Mutating a minibinder against a DUF721 domain-containing protein

The target is a DUF721 domain-containing protein from Candidatus Uhrbacteria.

Target sequence: MALSSIKSLLTRALTQHGIAGGVEAAQAIAAMEEEIEKRWGEDGRRGITVKYFKNGAIAVSCTSSVWAQEIQLKGKEILEAVRENLGNKVEIERVRFVA

Starting binder sequence: SDENLAFLEAAPDDADAEVLSMRFIFFEDGISTYEFDVRIRNGDREMVLRFLVNVRIDENGRPVIKRLFLVLEDGSREELLNLN

Predicted structure:
Amino acid sequence: MALSSIKSLLTRALTQHGIAGGVEAAQAIAAMEEEIEKRWGEDGRRGITVKYFKNGAIAVSCTSSVWAQEIQLKGKEILEAVRENLGNKVEIERVRFVA
Amino acid sequence: SDENLAFLEAAPDDADAEVLSMRFIFFEDGISTYEFDVRIRNGDREMVLRFLVNVRIDENGRPVIKRLFLVLEDGSREELLNLN
């Protein structure tokens, strides 16, 4: 079966059913990045990289255990701020640490 | 020897196909991943095949498929298309 036929079918489905999940995930990433900058400025943005959004988890990678500890201690407050920034319309359950 | 891949390769270019489901999986580095179940008919045979697609939103807000994978019987993915 031609790959262009599959590509066209799936592109139409994405267009018709909408891409809200992907848009909300992108918004969650951006809101998390904004919150990090608000709290710790450019140093925080260098030390904490927001990697991906999956299954209600925002995944972050930290350059040091100090940054990981900051996120672990303040994660609940940070997630509440992110959720409120998004009008509580995006389901965000937790922060997940990745390498 | 994968039956899903063999069926897809054997199906004619104009085979009847229908999207049964679409699910957002995750977002990373500007790319969204979606899962699709698609029913494909080839003569008297039909199968439901699972695809994963990597999608980028262009400047006009339209979805653009960048990578396409077929999920094989063992759960691994076969890359069918890469436009990166």

All structures and binding changes described here are computed predictions, not measurements.

The first candidate carries E9V, in the binder's first helix, and L83R, in a loop. Glu9 only grazes target Met1, and Leu83 is similarly marginal against target Lys7. Predicted affinity is about the same, so the starting design stays. Val9 remains peripheral, while Arg83 brings a positive charge near target Lys7, a repulsion that flexible side chains at the rim can probably tolerate.

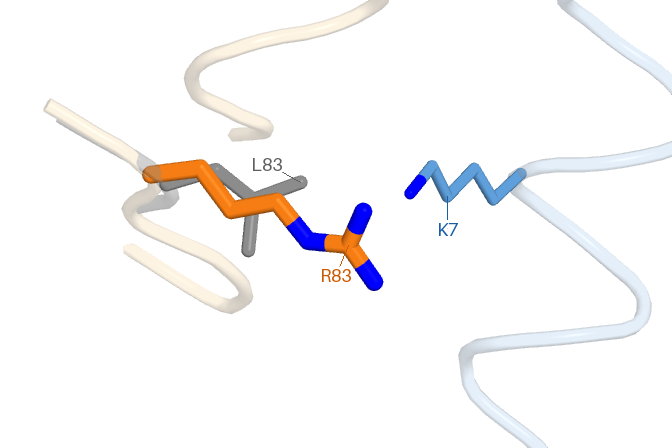
L83R beside target Lys7, with the old side chain in gray, the new one in orange and the target in blue. Only one of the repeated predictions is pictured each time, with dashes for its possible hydrogen bonds; some don't hold up in repeat predictions, and the text doesn't count them.

Next comes V55I, in the binder's third strand, where valine rests against target Leu14. The modelled interface is essentially unchanged, and the mutation is not kept. Isoleucine meets the same leucine, and its extra carbon appears to add little.

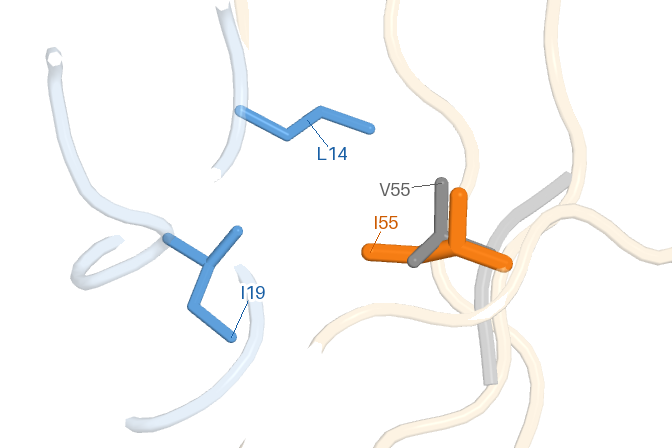
V55I with target Leu14 and Ile19.

F24N and F51M replace two binder aromatics together. Phe24, in the first strand, lies over target Gly21, Gly22 and Ala25, while Phe51, in the third, contacts target Ile6 and Leu10. The pair is predicted to destabilize the complex and is dropped. Asn24 hardly reaches its patch, Met51 retains only Ile6, and the binder loses some contact with target Ile19. Glycines leave a flat stretch of helix that a ring probably covers better than a small amide, though either mutation could be responsible.

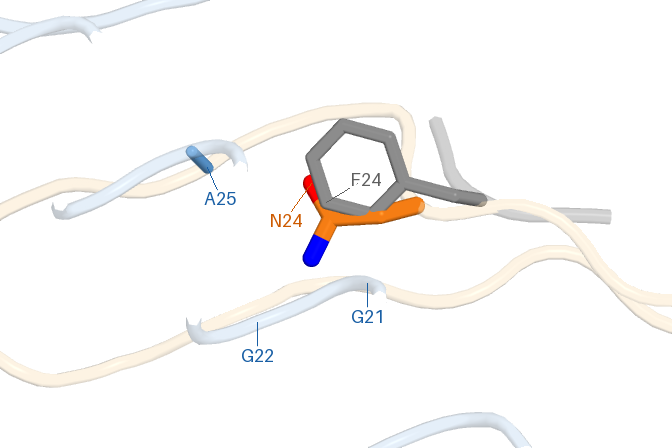
F24N with target Gly21, Gly22 and Ala25.

Another candidate combines I25Y and Y34I. Binder Ile25 merely brushes target Lys54 and Asn55. Tyr34, in the second strand, lies against target Leu14 and Ile19 and hydrogen-bonds to the backbone of Ile19 and Gly22. The combination is expected to reduce affinity and is set aside. Tyr25 only skims target Tyr52, Ile34 keeps just Leu14, and several first-strand contacts disappear. Losing the tyrosine's reach and hydrogen bonds is a plausible cause, although the two mutations are not separated here.

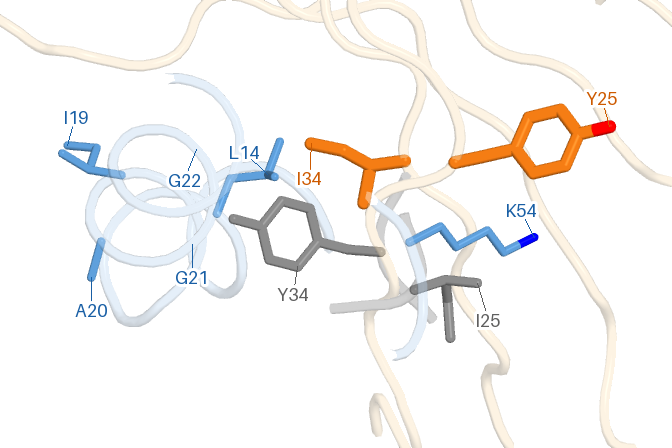
Y34I and I25Y with target Leu14, Ile19 through Gly22, and Lys54.

V55M returns to the binder valine that touches target Leu14. Predicted stability holds about level, and the starting design remains the best so far. The longer methionine reaches target Ile19 as well, but other binder residues already cover that side chain, which may be why the added contact brings no clear benefit.

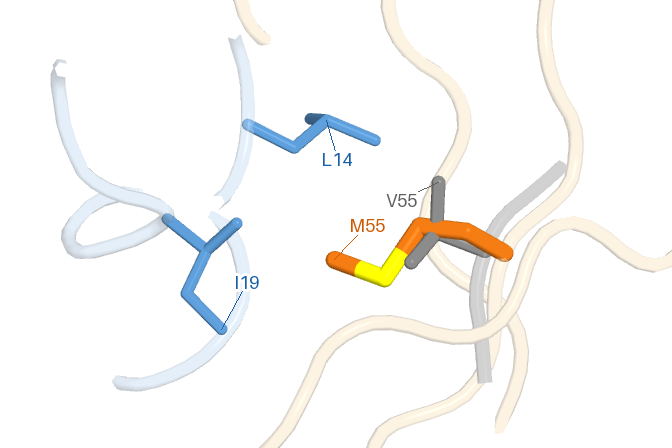
V55M with target Leu14 and Ile19.

F27K alters a first-strand residue whose ring sits against target Ala25, Ala26 and Ile29 and whose backbone hydrogen-bonds to that of target Phe53. The modelled interface deteriorates, so phenylalanine stays. Lys27 holds on to Ala26 alone, and the backbone bond is gone. A flexible, charged side chain probably suits this nonpolar patch poorly, and the ring may also help hold the main chain in position.

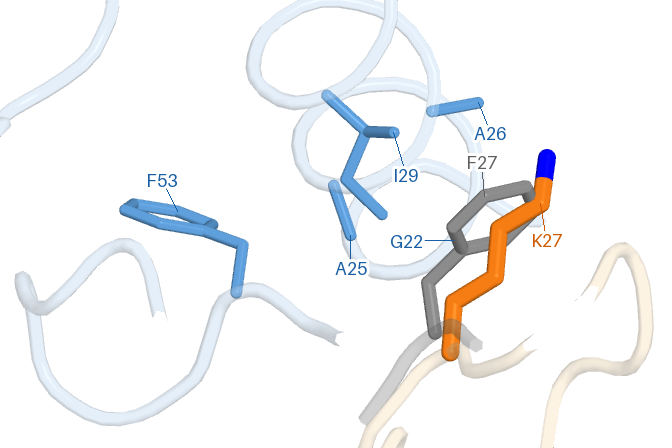
F27K with target Gly22, Ala25, Ala26, Ile29 and Phe53.

L80K changes a leucine in the binder's fifth strand that contacts target Leu3. It is predicted to stabilize the complex, and this candidate becomes the best design so far. Lys80 still leans on Leu3, presumably through the hydrocarbon part of its side chain, while binder Leu8 loses its packing against target Met1. These contacts do not explain the gain.

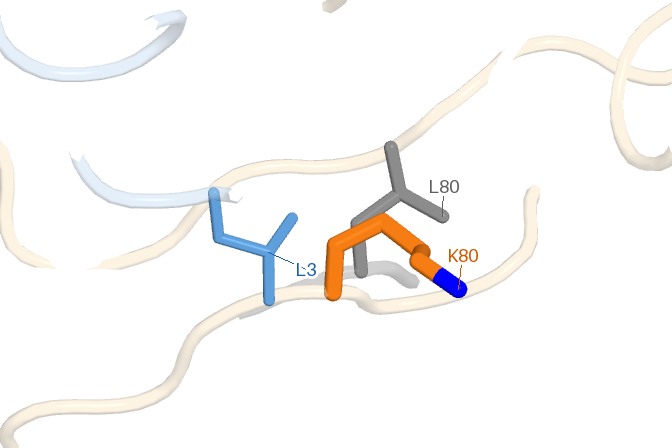
L80K with target Leu3.

With Lys80 in place, F24L replaces the ring covering target Gly21, Gly22 and Ala25. Expected affinity scarcely moves, and the mutation is not adopted. Leu24 covers only Gly21, and binder Tyr34 lets go of target Ile19. Binder Met22, however, gains contact with target Ala13 and Gly18, so small adjustments nearby may offset the losses.

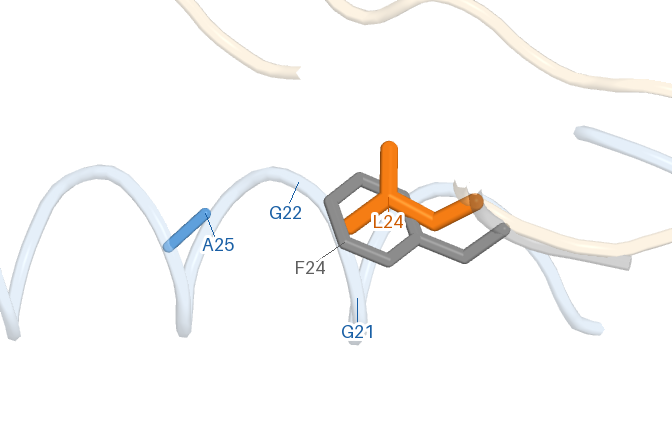
F24L with target Gly21, Gly22 and Ala25.

F24I and F27I together exchange the rings that span the target helix from Gly21 to Ile29. The modelled interface deteriorates sharply, and neither is kept. Ile24 is almost out of contact. Ile27 still meets target Ala25 and Ala26 but loses Ile29 and the backbone bond to Phe53, and its neighbours release target Tyr52 and Lys54. Isoleucine is hydrophobic and comfortable in strands, so the likely problem is its shape and shorter reach.

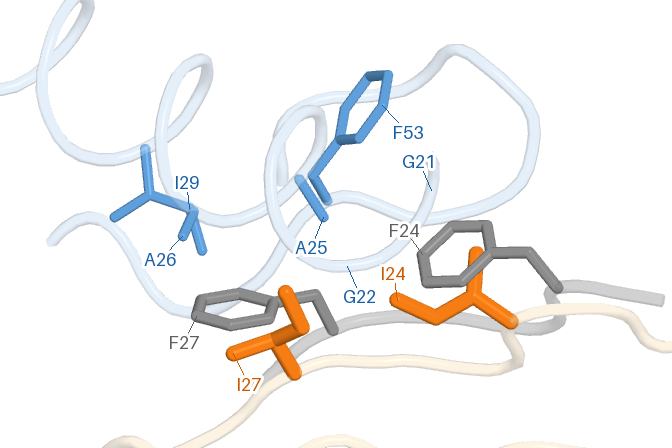
F27I and F24I with target Gly21, Gly22, Ala25, Ala26, Ile29 and Phe53.

The next candidate pairs E9D with L68M. Binder Glu9 grazes target Met1, and Leu68, in the fourth strand, now only lightly touches target Ile6 and Leu10. The complex is predicted to be about as stable as before, so both are left out. Asp9 stays marginal, while Met68 settles against target Leu3 and Ile6. Extra packing at this end of the target seems to count for little.

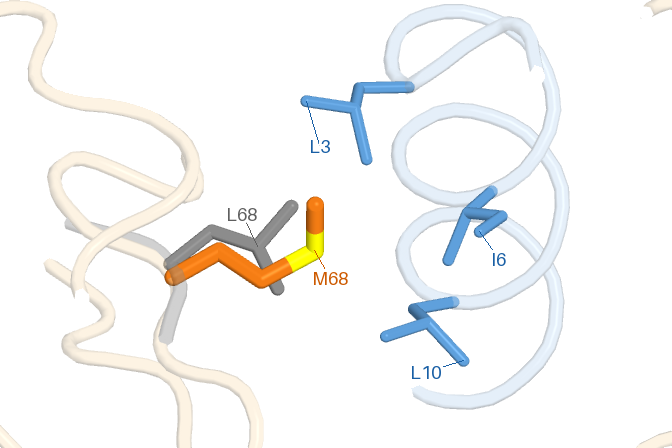
L68M with target Leu3, Ile6 and Leu10.

D13A and I65Y change a loop and the fourth strand. Binder Asp13 contacts target Ala2 and hydrogen-bonds to its backbone, while its own backbone bonds to target Ser5. Ile65 nestles among target Lys7, Leu10 and Leu14. The pair is expected to reduce affinity and is discarded. Ala13 keeps the Ser5 bond and forms a backbone bond with target Met1, but Tyr65 finds no lasting contact. The ring may be too bulky for that site, though losing the aspartate could also contribute.

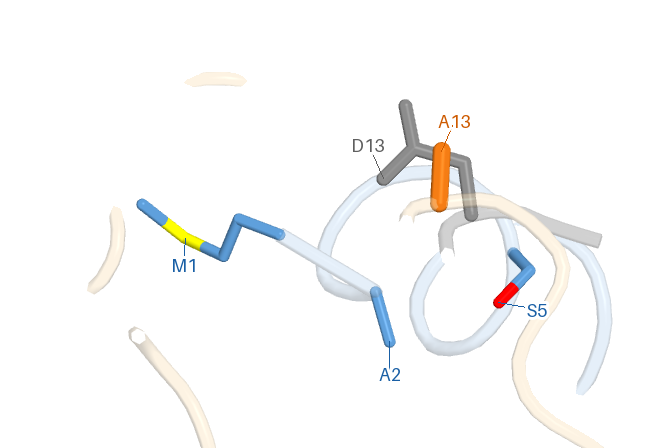
D13A with target Met1, Ala2 and Ser5.

F27Y adds a hydroxyl to the ring lying on target Ala25, Ala26 and Ile29. This is expected to enhance affinity, and it joins L80K in the best design so far. Tyr27 preserves the same packing and the backbone bond to target Phe53. No new hydrogen bond to the target appears, so the source of the gain is unclear, although a polar tip might sit more comfortably toward solvent.

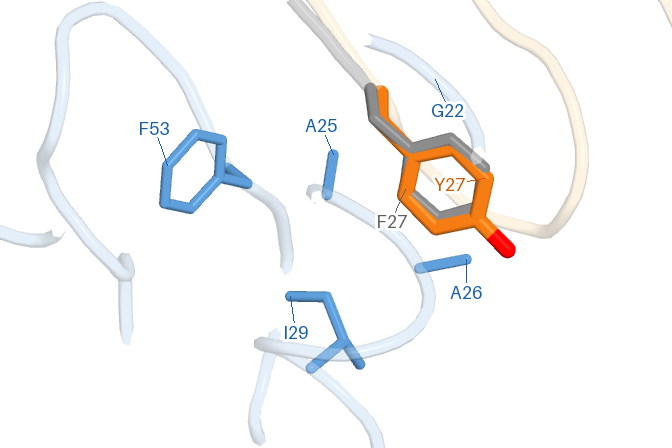
F27Y with target Gly22, Ala25, Ala26, Ile29 and Phe53.

On that design, Y34F removes the hydroxyl from the tyrosine that contacts target Leu14 and Ile19 and bonds to the backbone of Ile19 and Gly22. It is predicted to destabilize the complex strongly and is rejected. Phe34 retains the nonpolar contacts but cannot make the hydrogen bonds. That points to the hydroxyl itself, which probably satisfies target backbone groups that the binder shields from water.

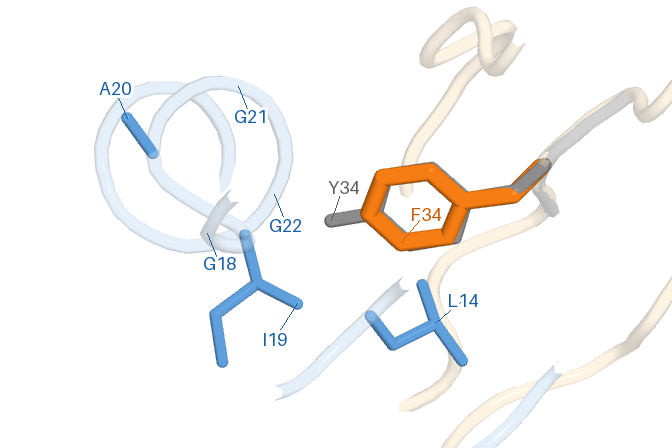
Y34F with target Leu14 and Gly18 through Gly22.

S32H enlarges a second-strand serine that just reaches target Gly22. The modelled interface deteriorates markedly, and serine is retained. His32 actually makes closer contact with Gly22, so the contacts alone do not account for the result. A rigid, polar ring may be awkward to accommodate against this helix.

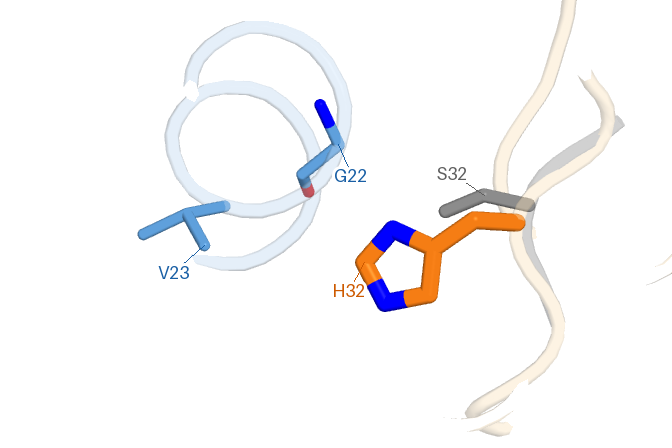
S32H with target Gly22 and Val23.

F24L is now tried in the design containing Tyr27, again replacing the ring over target Gly21, Gly22 and Ala25. This time it is expected to reduce affinity greatly, and Phe24 stays. Leucine touches both glycines but misses Ala25. The same mutation was about neutral before F27Y, which suggests that these nearby binder positions are coupled and that tolerance in one background need not carry over to another.

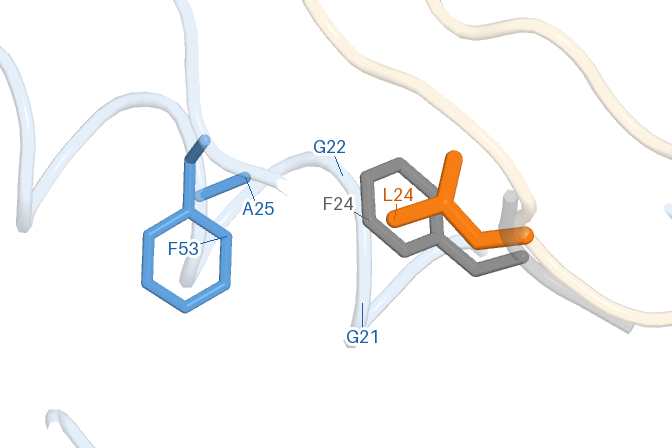
F24L with target Gly21, Gly22, Ala25 and Phe53.

E18L and F24I both fall in the binder's first strand, where Glu18 brushes target Leu9 and Phe24 covers the glycine patch and target Ala25. Together they are predicted to destabilize the complex severely and are dropped. Leu18 has no persistent partner, Ile24 keeps only target Gly21, and binder Tyr34 loses its bond to target Ile19. The result is consistent with a preference for the ring at position 24, although the share due to E18L is unknown.

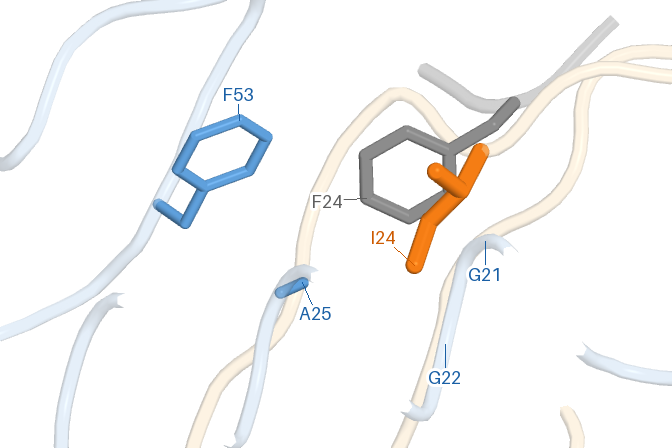
F24I with target Gly21, Gly22, Ala25 and Phe53.

Y34I now comes alone, replacing the tyrosine that rests on target Leu14 and Ile19 and bonds to the nearby backbone. A large drop in affinity is expected, and the mutation is not kept. Ile34 only skims target Ile19 and Val23, the binder shifts on the target, and the hydrogen bonds around the target's N-terminus rearrange. Tyr34 therefore seems to help set the position of the whole binder.

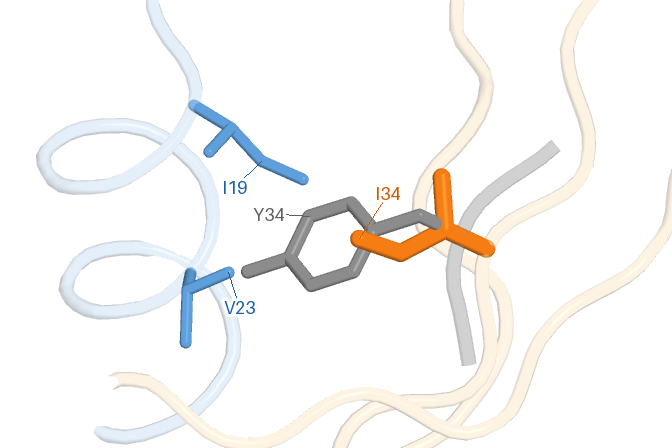
Y34I with target Ile19 and Val23, the old binder superimposed on the new pose.

F26M and S32M put methionines in the first and second strands. Binder Phe26 leans on target Lys54, while Ser32 has only its glancing contact with target Gly22. The modelled interface improves greatly, making this the best design so far. Met26 keeps Lys54 and adds target Tyr52, Met32 spreads across target Ile19, Gly22 and Val23, and binder Leu83 gains contact with target Lys7. Flexible, nonpolar side chains probably follow these surfaces well, in a way that histidine at position 32 could not. Neither mutation is tested alone, so the credit belongs to the pair.

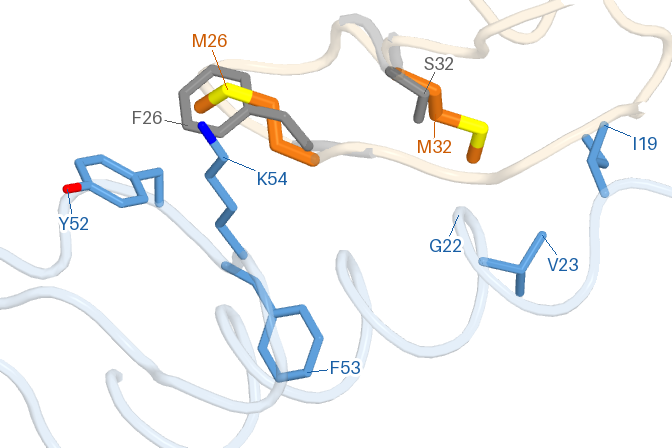
F26M and S32M with target Ile19, Gly22, Val23, Tyr52, Phe53 and Lys54.

D13E lengthens the binder's loop aspartate, which contacts target Ala2 and bonds to its backbone. Predicted affinity is much the same, and aspartate stays. Glu13 instead hydrogen-bonds to target Ser4 and Ser5, apparently trading one polar arrangement for another of similar value.

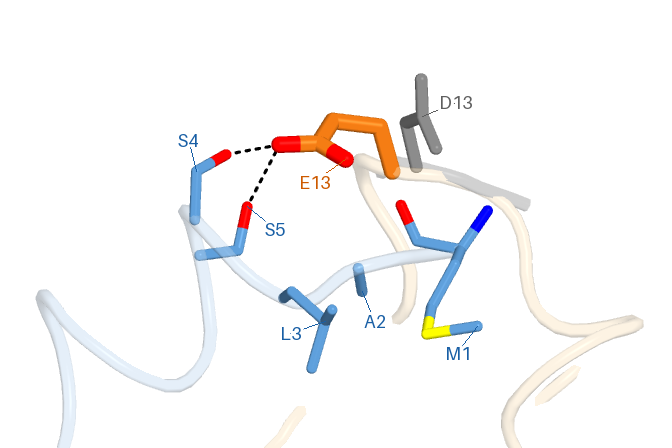
D13E with target Met1 through Ser5.

The best design overall carries F26M, F27Y, S32M and L80K. Its interface is modelled with confidence, and it is predicted to form a far more stable complex than the starting design.

Final binder sequence: SDENLAFLEAAPDDADAEVLSMRFIMYEDGIMTYEFDVRIRNGDREMVLRFLVNVRIDENGRPVIKRLFLVLEDGSREEKLNLN

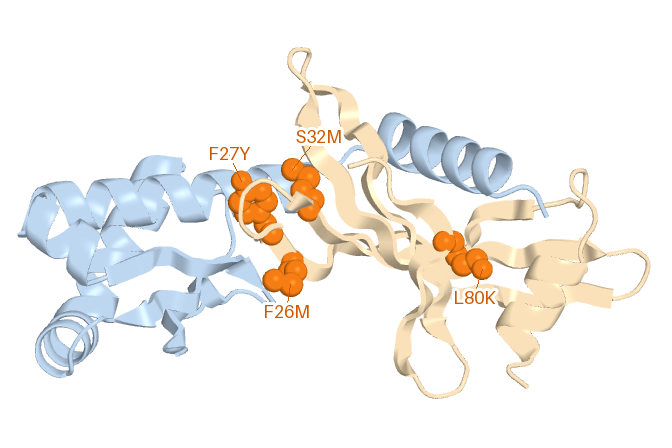
The whole final complex, with the target in pale blue, the binder in pale orange and the side chains that differ from the start as orange spheres.

The predictions favor a binder that closely covers the target's helical stretch from Ile19 to Ile29 and the strand from Tyr52 to Lys54. Binder position 34 calls for tyrosine, with its ring against target Leu14 and Ile19 and its hydroxyl bonded to the backbone. Position 24 is best served by phenylalanine lying over the target's glycines. Position 27 favors an aromatic, tyrosine above phenylalanine, that reaches target Ile29 and preserves the backbone bond to Phe53. Beside these rings, methionines at binder positions 26 and 32 are favored as a pair.

Along the target's N-terminal helix, the predictions support keeping the nonpolar face that includes binder Ile65, and they prefer lysine at position 80 for reasons the contacts do not reveal. The substitutions tried at binder positions 9, 55, 68 and 83 make little predicted difference, as does glutamate at 13, even where they add contacts. The changes to avoid are removing the hydroxyl at 34, placing histidine at 32, and trading the rings at 24 and 27 for branched aliphatic, small polar or charged side chains.